Tuning a minibinder against a starvation-inducible DNA-binding protein

A proline sits in a loop on the surface of the starvation-inducible DNA-binding protein from Bacteroidota, offering a small nonpolar ring beside backbone groups that can form hydrogen bonds. This loop and a neighbouring helix make up most of the site for a 73-residue minibinder. All structures here are computed, as is every verdict on whether a swap strengthens, weakens or preserves binding.

Target sequence: MTINIGITEKNRKHITNELSKILADEFVLFTKTKKAHWNVEGIDFYEKHNFFEAQANQIDEFIDNIAERIRTLGHYTPASLKSYLELTQLAEPISKYDSQSLINALLADHEIIIIQLRRNINIFANDYDDPGTSDFITGLMKDHEKMAWFLRSLLK

Starting binder: GLLSEEEKREFVKEINELAYNFLEGRGDFSLFEKYKKYIPPEILKEVKELLKKGDEYSVTAAAHILIKQINEQ

Predicted starting complex, target first:
């Protein structure tokens, strides 16, 4: 089925390749946020257990939205753990389970995702003729920026 | 680029092990002679400074920088 939505197949392929890398990063971040949710220890356990759960739920929504945007643009989404590990820029190790260590690791993850999203905003709108996907990832970037603000606020 | 997709995957595995070792207090810089072939020296200097700090934020940030540089090869 030919897709006729005003974006060339070449450009849709470029966009979905970049979205696939972002999707992989979100899956790794989701997994690391669940790791924090499941494994946090300390006097502040209850608060941070619930906090990390809420952040994981928000990232789960990002994952679905990115995957469905890839589908909307006419390409299948990567959907295997192997492909996510091959595409991601995030490092997986976290070795300490106090809340401060977990928050610091997750903050670094959010920041690299924010930077990649910011770089792609102009590229998608201007180089690939897709202001719709540019607007979509602008929303993701702003949501990650707010999540990073919350993480920084918990580091005193 | 200078690296095949398989070579990039092997580098990323090494970078994850390097990050884990630094977080566990047993990291070293032995892999940096290998990194010099592919990664600009100013970036490697930044990465070394982050790894020397040794905290979770700094080691994670260092690993992300290395992975990004390798994937761009």

The proline is the target's Pro93. The binder's first helix lies along its loop, while the fourth mainly faces the target helix running from Ser101 to Arg119. Unless marked otherwise, residues numbered 85 or higher are the target's and lower ones are the binder's. Each candidate is built on the template, the best design so far, and compared with it.

1. N16T replaces an asparagine that hydrogen-bonds to the backbone of Glu92 and rests against Pro93. When this swap is modelled, the complex is greatly destabilized, and no reliable binding arrangement emerges. Threonine is also polar, but its short, branched side chain probably cannot reach the loop as the amide does.

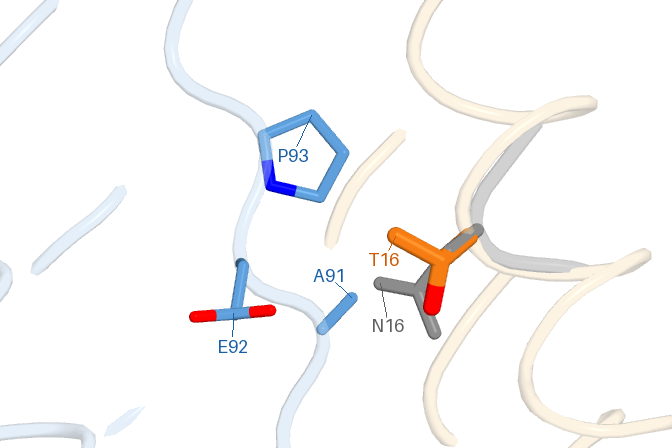
N16T near the target's Ala91, Glu92 and Pro93, with the old side chain gray, the new one orange and target residues blue. Throughout, dashed lines are the polar contacts of just the one model drawn; a bond that most other predictions lack is treated as absent in the text.

2. N16Q/E56P/A61F alters that same asparagine, a glutamate that touches Ser101 and Ala105 and bonds to the Ser95 backbone, and an alanine that grazes Ala108. The modelled variant is seemingly a stronger binder and becomes the template. Gln16 bonds to the backbone of Leu90 and Glu92, Pro56 keeps the packing without the hydrogen bond, and Phe61 spreads over Ala108, Glu111 and Ile112. Burying more of the helix surface plausibly helps, though no swap can be credited alone.

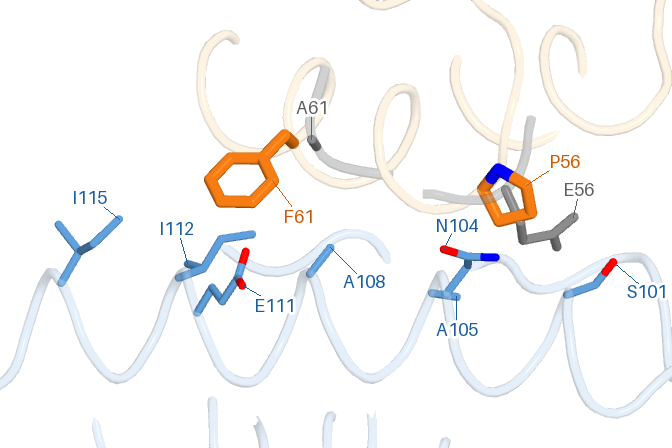
E56P and A61F beside the target's Ser101, Ala105, Ala108, Glu111 and Ile112.

3. In E24K/I67F/E72A, the outgoing Glu24 hydrogen-bonds to Ser95, Ile67 leans on Gln89, and Glu72 has no lasting partner. Carrying these swaps, the binder is predicted to bind far worse than the template and finds no dependable position. A ring at 67 may crowd the loop, or the charge changes may be responsible.

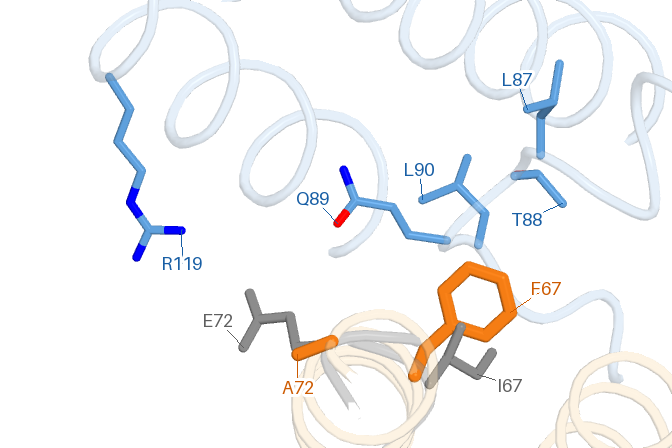
I67F and E72A with the target's Leu87 to Leu90 and Arg119.

4. L23W/F61H/K68H changes a leucine on Pro93, the phenylalanine covering Ala108, Glu111 and Ile112, and a lysine near the like-charged Arg119. In the model, the complex is severely destabilized, and its geometry is uncertain. Tryptophan may be too bulky for the loop, and histidine offers less nonpolar surface than Phe61.

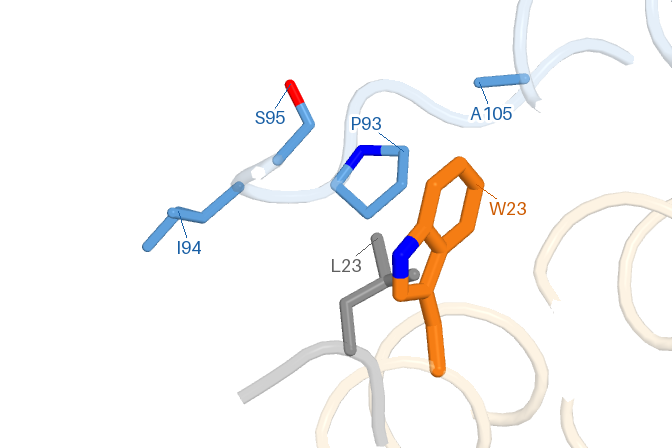
L23W next to the target's Pro93, Ile94, Ser95 and Ala105.

5. Y57F removes the hydroxyl from a tyrosine that lies against Asn104, Leu107, Ala108 and Glu111 and hydrogen-bonds to the last of these. The modelled variant appears to be a much weaker binder. The ring keeps its neighbours, but the hydrogen bond disappears and Phe61 slips off Ala108 and Glu111. The hydroxyl's bond to the carboxylate seems to anchor this part of the interface.

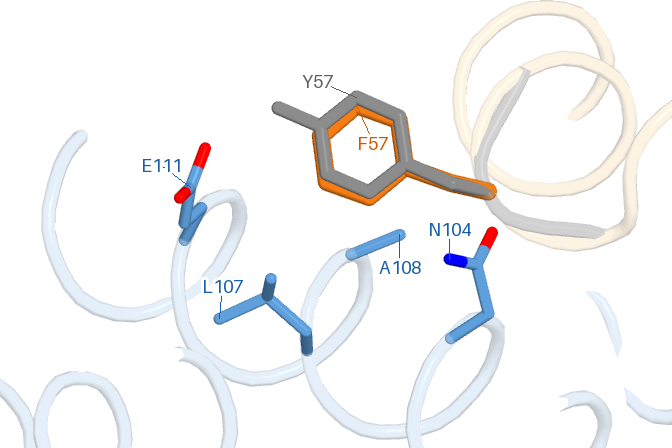
Y57F among the target's Asn104, Leu107, Ala108 and Glu111.

6. E24M/F61L/K68R replaces the glutamate bonded to Ser95, the ring over Ala108 and Ile112, and the lysine near Arg119. With these swaps, the binder is expected to bind far worse than the template, and it cannot be placed with confidence. Methionine gives up the polar bond, leucine covers less surface and arginine leaves the like charges unresolved, so blame is hard to assign.

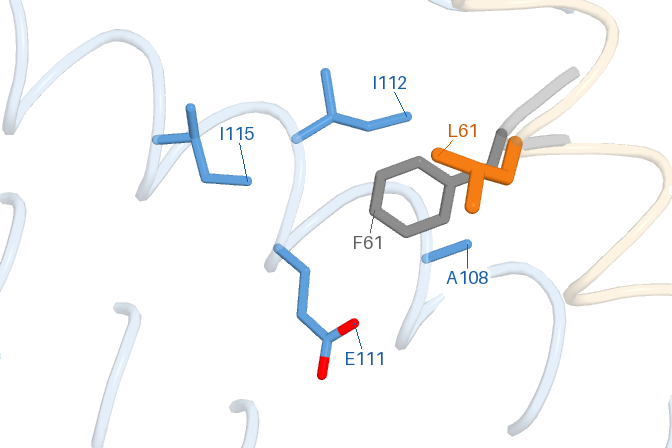
F61L facing the target's Ala108, Glu111, Ile112 and Ile115.

7. E24Q/Y57N/E72A involves Ser95's partner Glu24, the tyrosine bonded to Glu111, and the unengaged Glu72. Modelling shows a sharply destabilized complex with no trustworthy arrangement. Losing Tyr57 is the likeliest cause, since asparagine lacks both its ring and its reach.

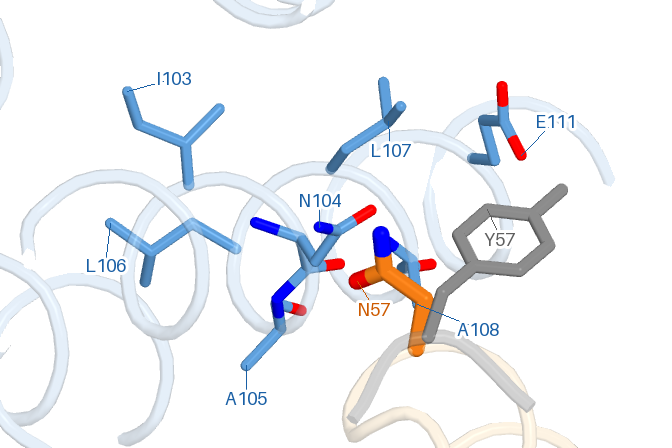
Y57N laid onto the template's pose, near the target's Asn104, Leu107, Ala108 and Glu111.

8. Y20N/L23V/F61H changes Tyr20 and Leu23, both resting on Pro93, along with Phe61 on the target helix. In the modelled complex, this variant is seemingly a weaker binder. Asn20 hydrogen-bonds to Ser95, Val23 moves to Lys96, and His61 only brushes Ala108. Ala19 also leaves Pro93, so the new polar bonds apparently fail to repay the nonpolar packing lost at both patches.

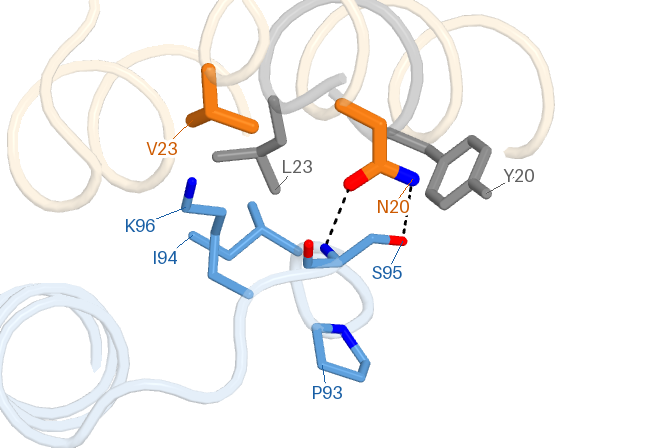
Y20N and L23V along the target's Pro93, Ile94, Ser95 and Lys96.

9. P56V/Y57V/I67L replaces the proline on Ser101 and Ala105, the tyrosine at Glu111 and the isoleucine on Gln89. Carrying this set, the binder has far poorer predicted binding than the template and no settled placement. Valine supplies neither the hydroxyl nor the ring of Tyr57, which could be explanation enough.

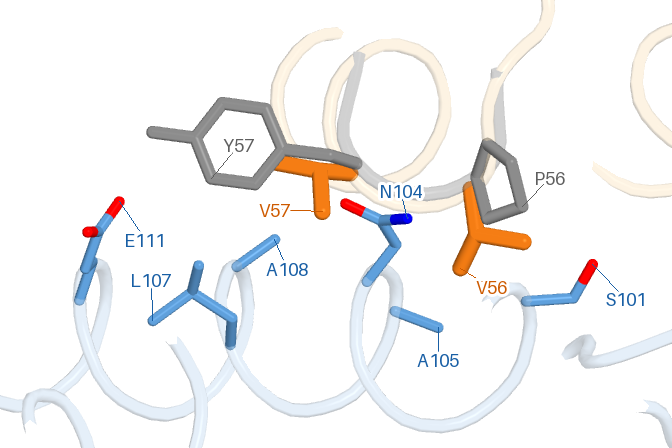
Y57V and P56V laid onto the template's pose, near the target's Ser101, Asn104, Ala108 and Glu111.

10. A63L enlarges an alanine that only just meets Ala91. When it is modelled, the complex is heavily destabilized and has no convincing structure. A light contact need not mean spare room: leucine probably collides with the loop or disturbs the binder's own packing.

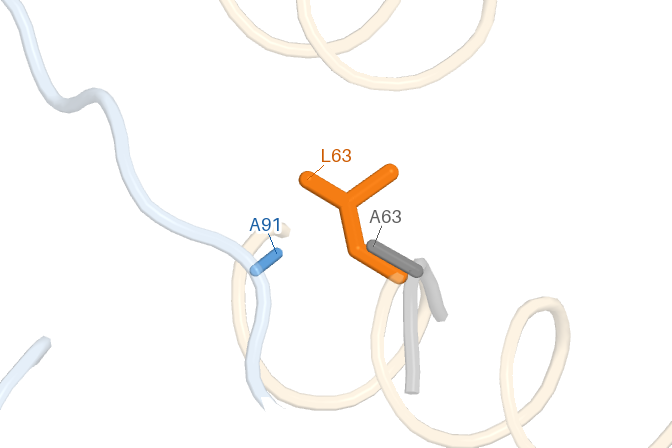
A63L opposite the target's Ala91.

11. Y20L/H64N/N71R changes the tyrosine on Pro93, a histidine that touches Ile112 and bonds to the Gln89 backbone, and an asparagine with no stable contact. The modelled variant looks like a stronger binder and takes over as the template. Leu20 stays on Pro93, while Asn64 packs against Leu90 and Ile112 and hydrogen-bonds to Asp109 and the Ala91 backbone. Arg71 reaches the backbone of Leu85, Glu86 and Thr88, where carbonyl oxygens at a helix end suit its positive charge. Both sets of bonds may contribute, but the swaps are not separated.

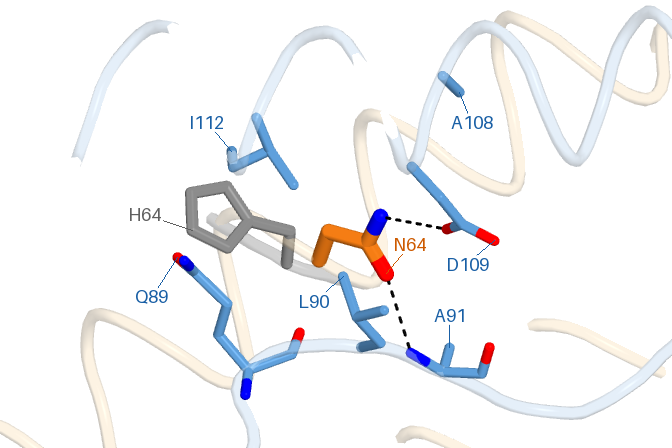
H64N between the target's Gln89 to Ala91 and its Ala108, Asp109 and Ile112.

12. Q16N shortens a glutamine that touches Ala91 and Pro93 and bonds to the Glu92 backbone. With the original asparagine back, the binder is predicted to bind better than the template, which it replaces. Asn16 keeps the backbone bond and the Pro93 contact, perhaps with less flexibility to surrender on binding. Glutamine may thus have been a passenger in candidate 2, although its surroundings have since changed.

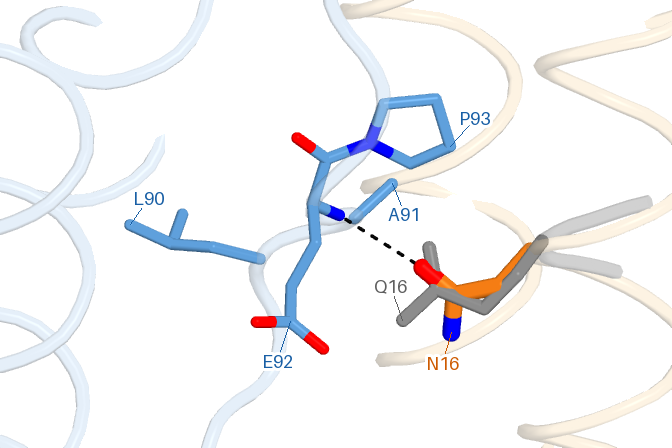
Q16N alongside the target's Leu90, Ala91, Glu92 and Pro93.

13. N16S/F61L/E72K alters the asparagine bonded to Glu92, the phenylalanine on Ala108, and Glu72, which in this template forms a salt bridge with Arg119. The computed complex is greatly destabilized, leaving the binder's position unresolved. Serine may fall short of the loop backbone, and lysine would bring a like charge toward Arg119.

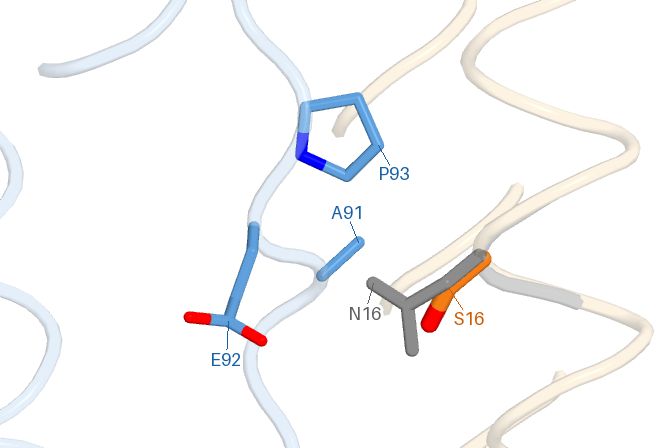
N16S laid onto the template's pose, by the target's Ala91, Glu92 and Pro93.

14. N16A/L23V/E24P changes the Glu92-bonded asparagine, the leucine on Pro93 and the glutamate lying against Ser95. As modelled, this variant seems a far weaker binder, with no credible fit to the target. Alanine's side chain cannot hydrogen-bond, and proline may distort the end of the binder's first helix.

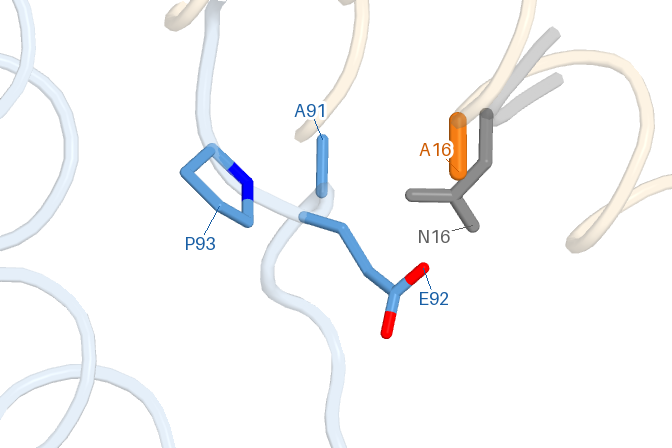
N16A beside the target's Ala91, Glu92 and Pro93.

15. E72D shortens the glutamate paired with Arg119. Carrying it, the binder is expected to bind much like the template, which is retained. Asp72 has no persistent partner, and Arg71 loses touch with Leu87. The salt bridge evidently adds little, as is common for ion pairs exposed to water.

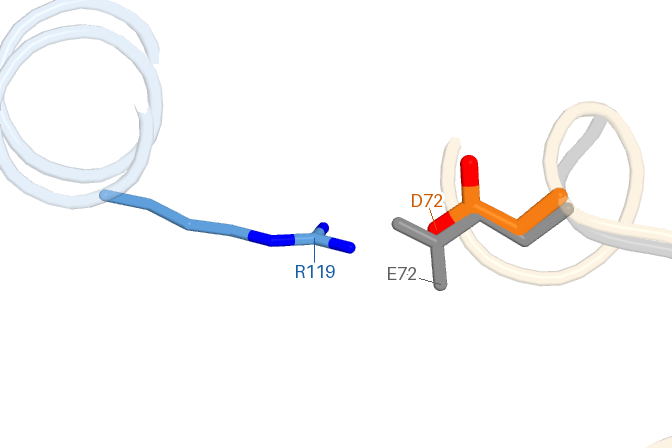
E72D near the target's Arg119.

16. L23F puts an aromatic ring in place of a leucine resting on Pro93. When this swap is modelled, the complex is destabilized. Phe23 still touches Pro93 and gains no other partner. The contacts do not explain the drop, though the larger, stiffer side chain may fit less comfortably.

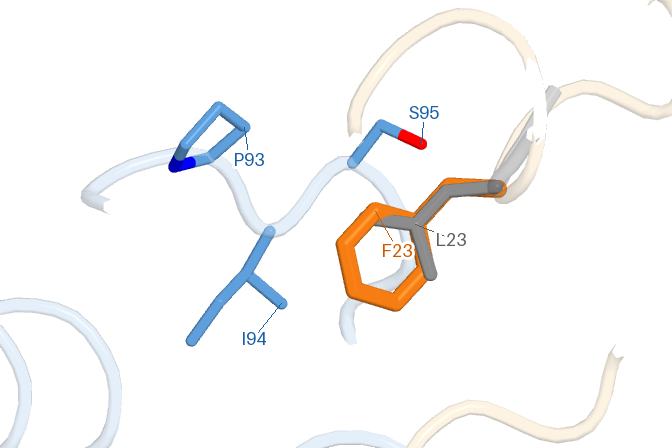
L23F against the target's Pro93, Ile94 and Ser95.

17. R9K/E24I/R71F replaces the arginine salt-bridged to Glu86, the glutamate on Ser95, and the arginine bonded to the backbone of Leu85, Glu86 and Thr88. The variant is seemingly a much weaker binder, and its modelled complex is unreliable. Phenylalanine cannot donate hydrogen bonds, making position 71 a natural suspect among the three.

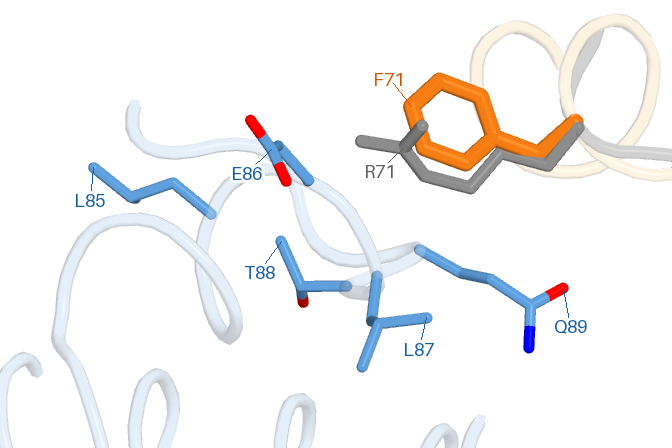
R71F by the target's Leu85 to Gln89.

18. L23V/N64E/K68M changes the leucine on Pro93, the asparagine bonded to Ala91 and Asp109, and a lysine that touches Gln89 and bonds to Gln116 near Arg119. With these swaps, predicted binding roughly matches that of the template, which stays in place. Val23 shifts to Ile94, and Met68 packs against Gln89 and Gln116 without repelling Arg119. Glu64 keeps the Ala91 backbone bond and forms a salt bridge with the target's Lys32, but sits near the like-charged Asp109. Gains and losses may cancel.

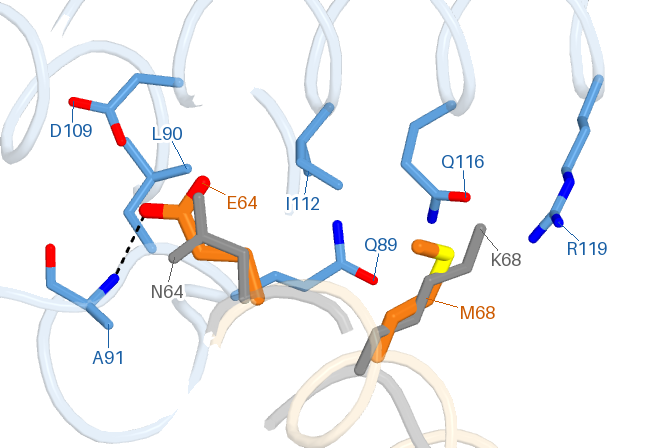
N64E and K68M among the target's Gln89, Ala91, Asp109, Ile112, Gln116 and Arg119.

19. P56L/I67V/R71D replaces the proline on Ser101, the isoleucine on Gln89 and Ala91, and the arginine bonded to the backbone around Glu86. In the model, the complex is strongly destabilized and takes no well-defined form. Aspartate would face carbonyl oxygens and an acidic side chain, a probable mismatch, though the other swaps may add to the loss.

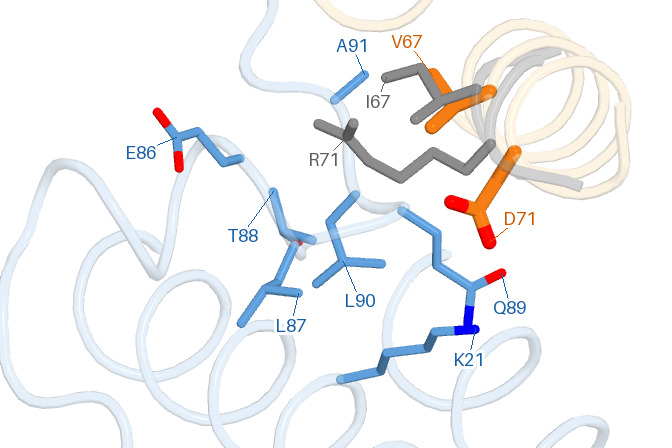
R71D and I67V near the target's Glu86 to Ala91.

The best design overall is candidate 12, which differs from the start by Y20L/E56P/A61F/H64N/N71R. It is predicted to bind far better than the starting binder, through a confidently modelled interface.

Final binder: GLLSEEEKREFVKEINELALNFLEGRGDFSLFEKYKKYIPPEILKEVKELLKKGDPYSVTFAANILIKQIREQ

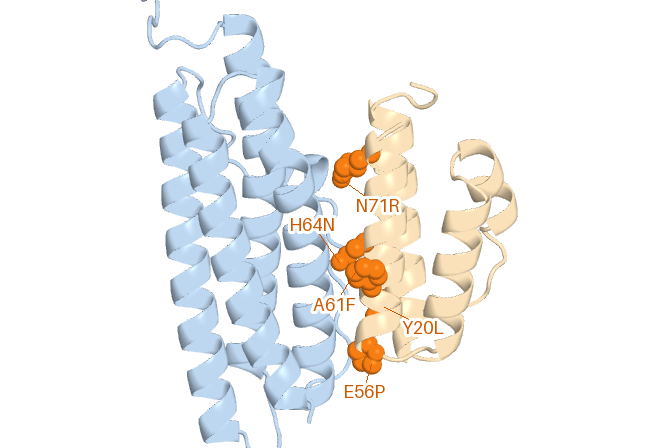
The final complex, with the target pale blue, the binder pale orange and side chains that differ from the start shown as orange spheres.

Against this target, the predictions most clearly favor two polar anchors: asparagine at binder position 16, bonded to the Glu92 backbone, and tyrosine at 57, whose ring lies on the helix while its hydroxyl meets Glu111. They also favor arginine at 71 for the backbone around Glu86, a polar side chain such as asparagine at 64 between Ala91 and Asp109, proline at 56 and phenylalanine over Ala108 at 61, though these gains come only from combined swaps. Pro93 appears well served by moderate nonpolar side chains, with leucine at 20 and 23, and position 63 should stay small. The salt bridge from 72 to Arg119 looks dispensable, and there is some latitude at 64 and 68. The models argue against short substitutes at 16, losing the hydroxyl at 57 and aromatic bulk at 23, and more tentatively against nonpolar or acidic residues at 71.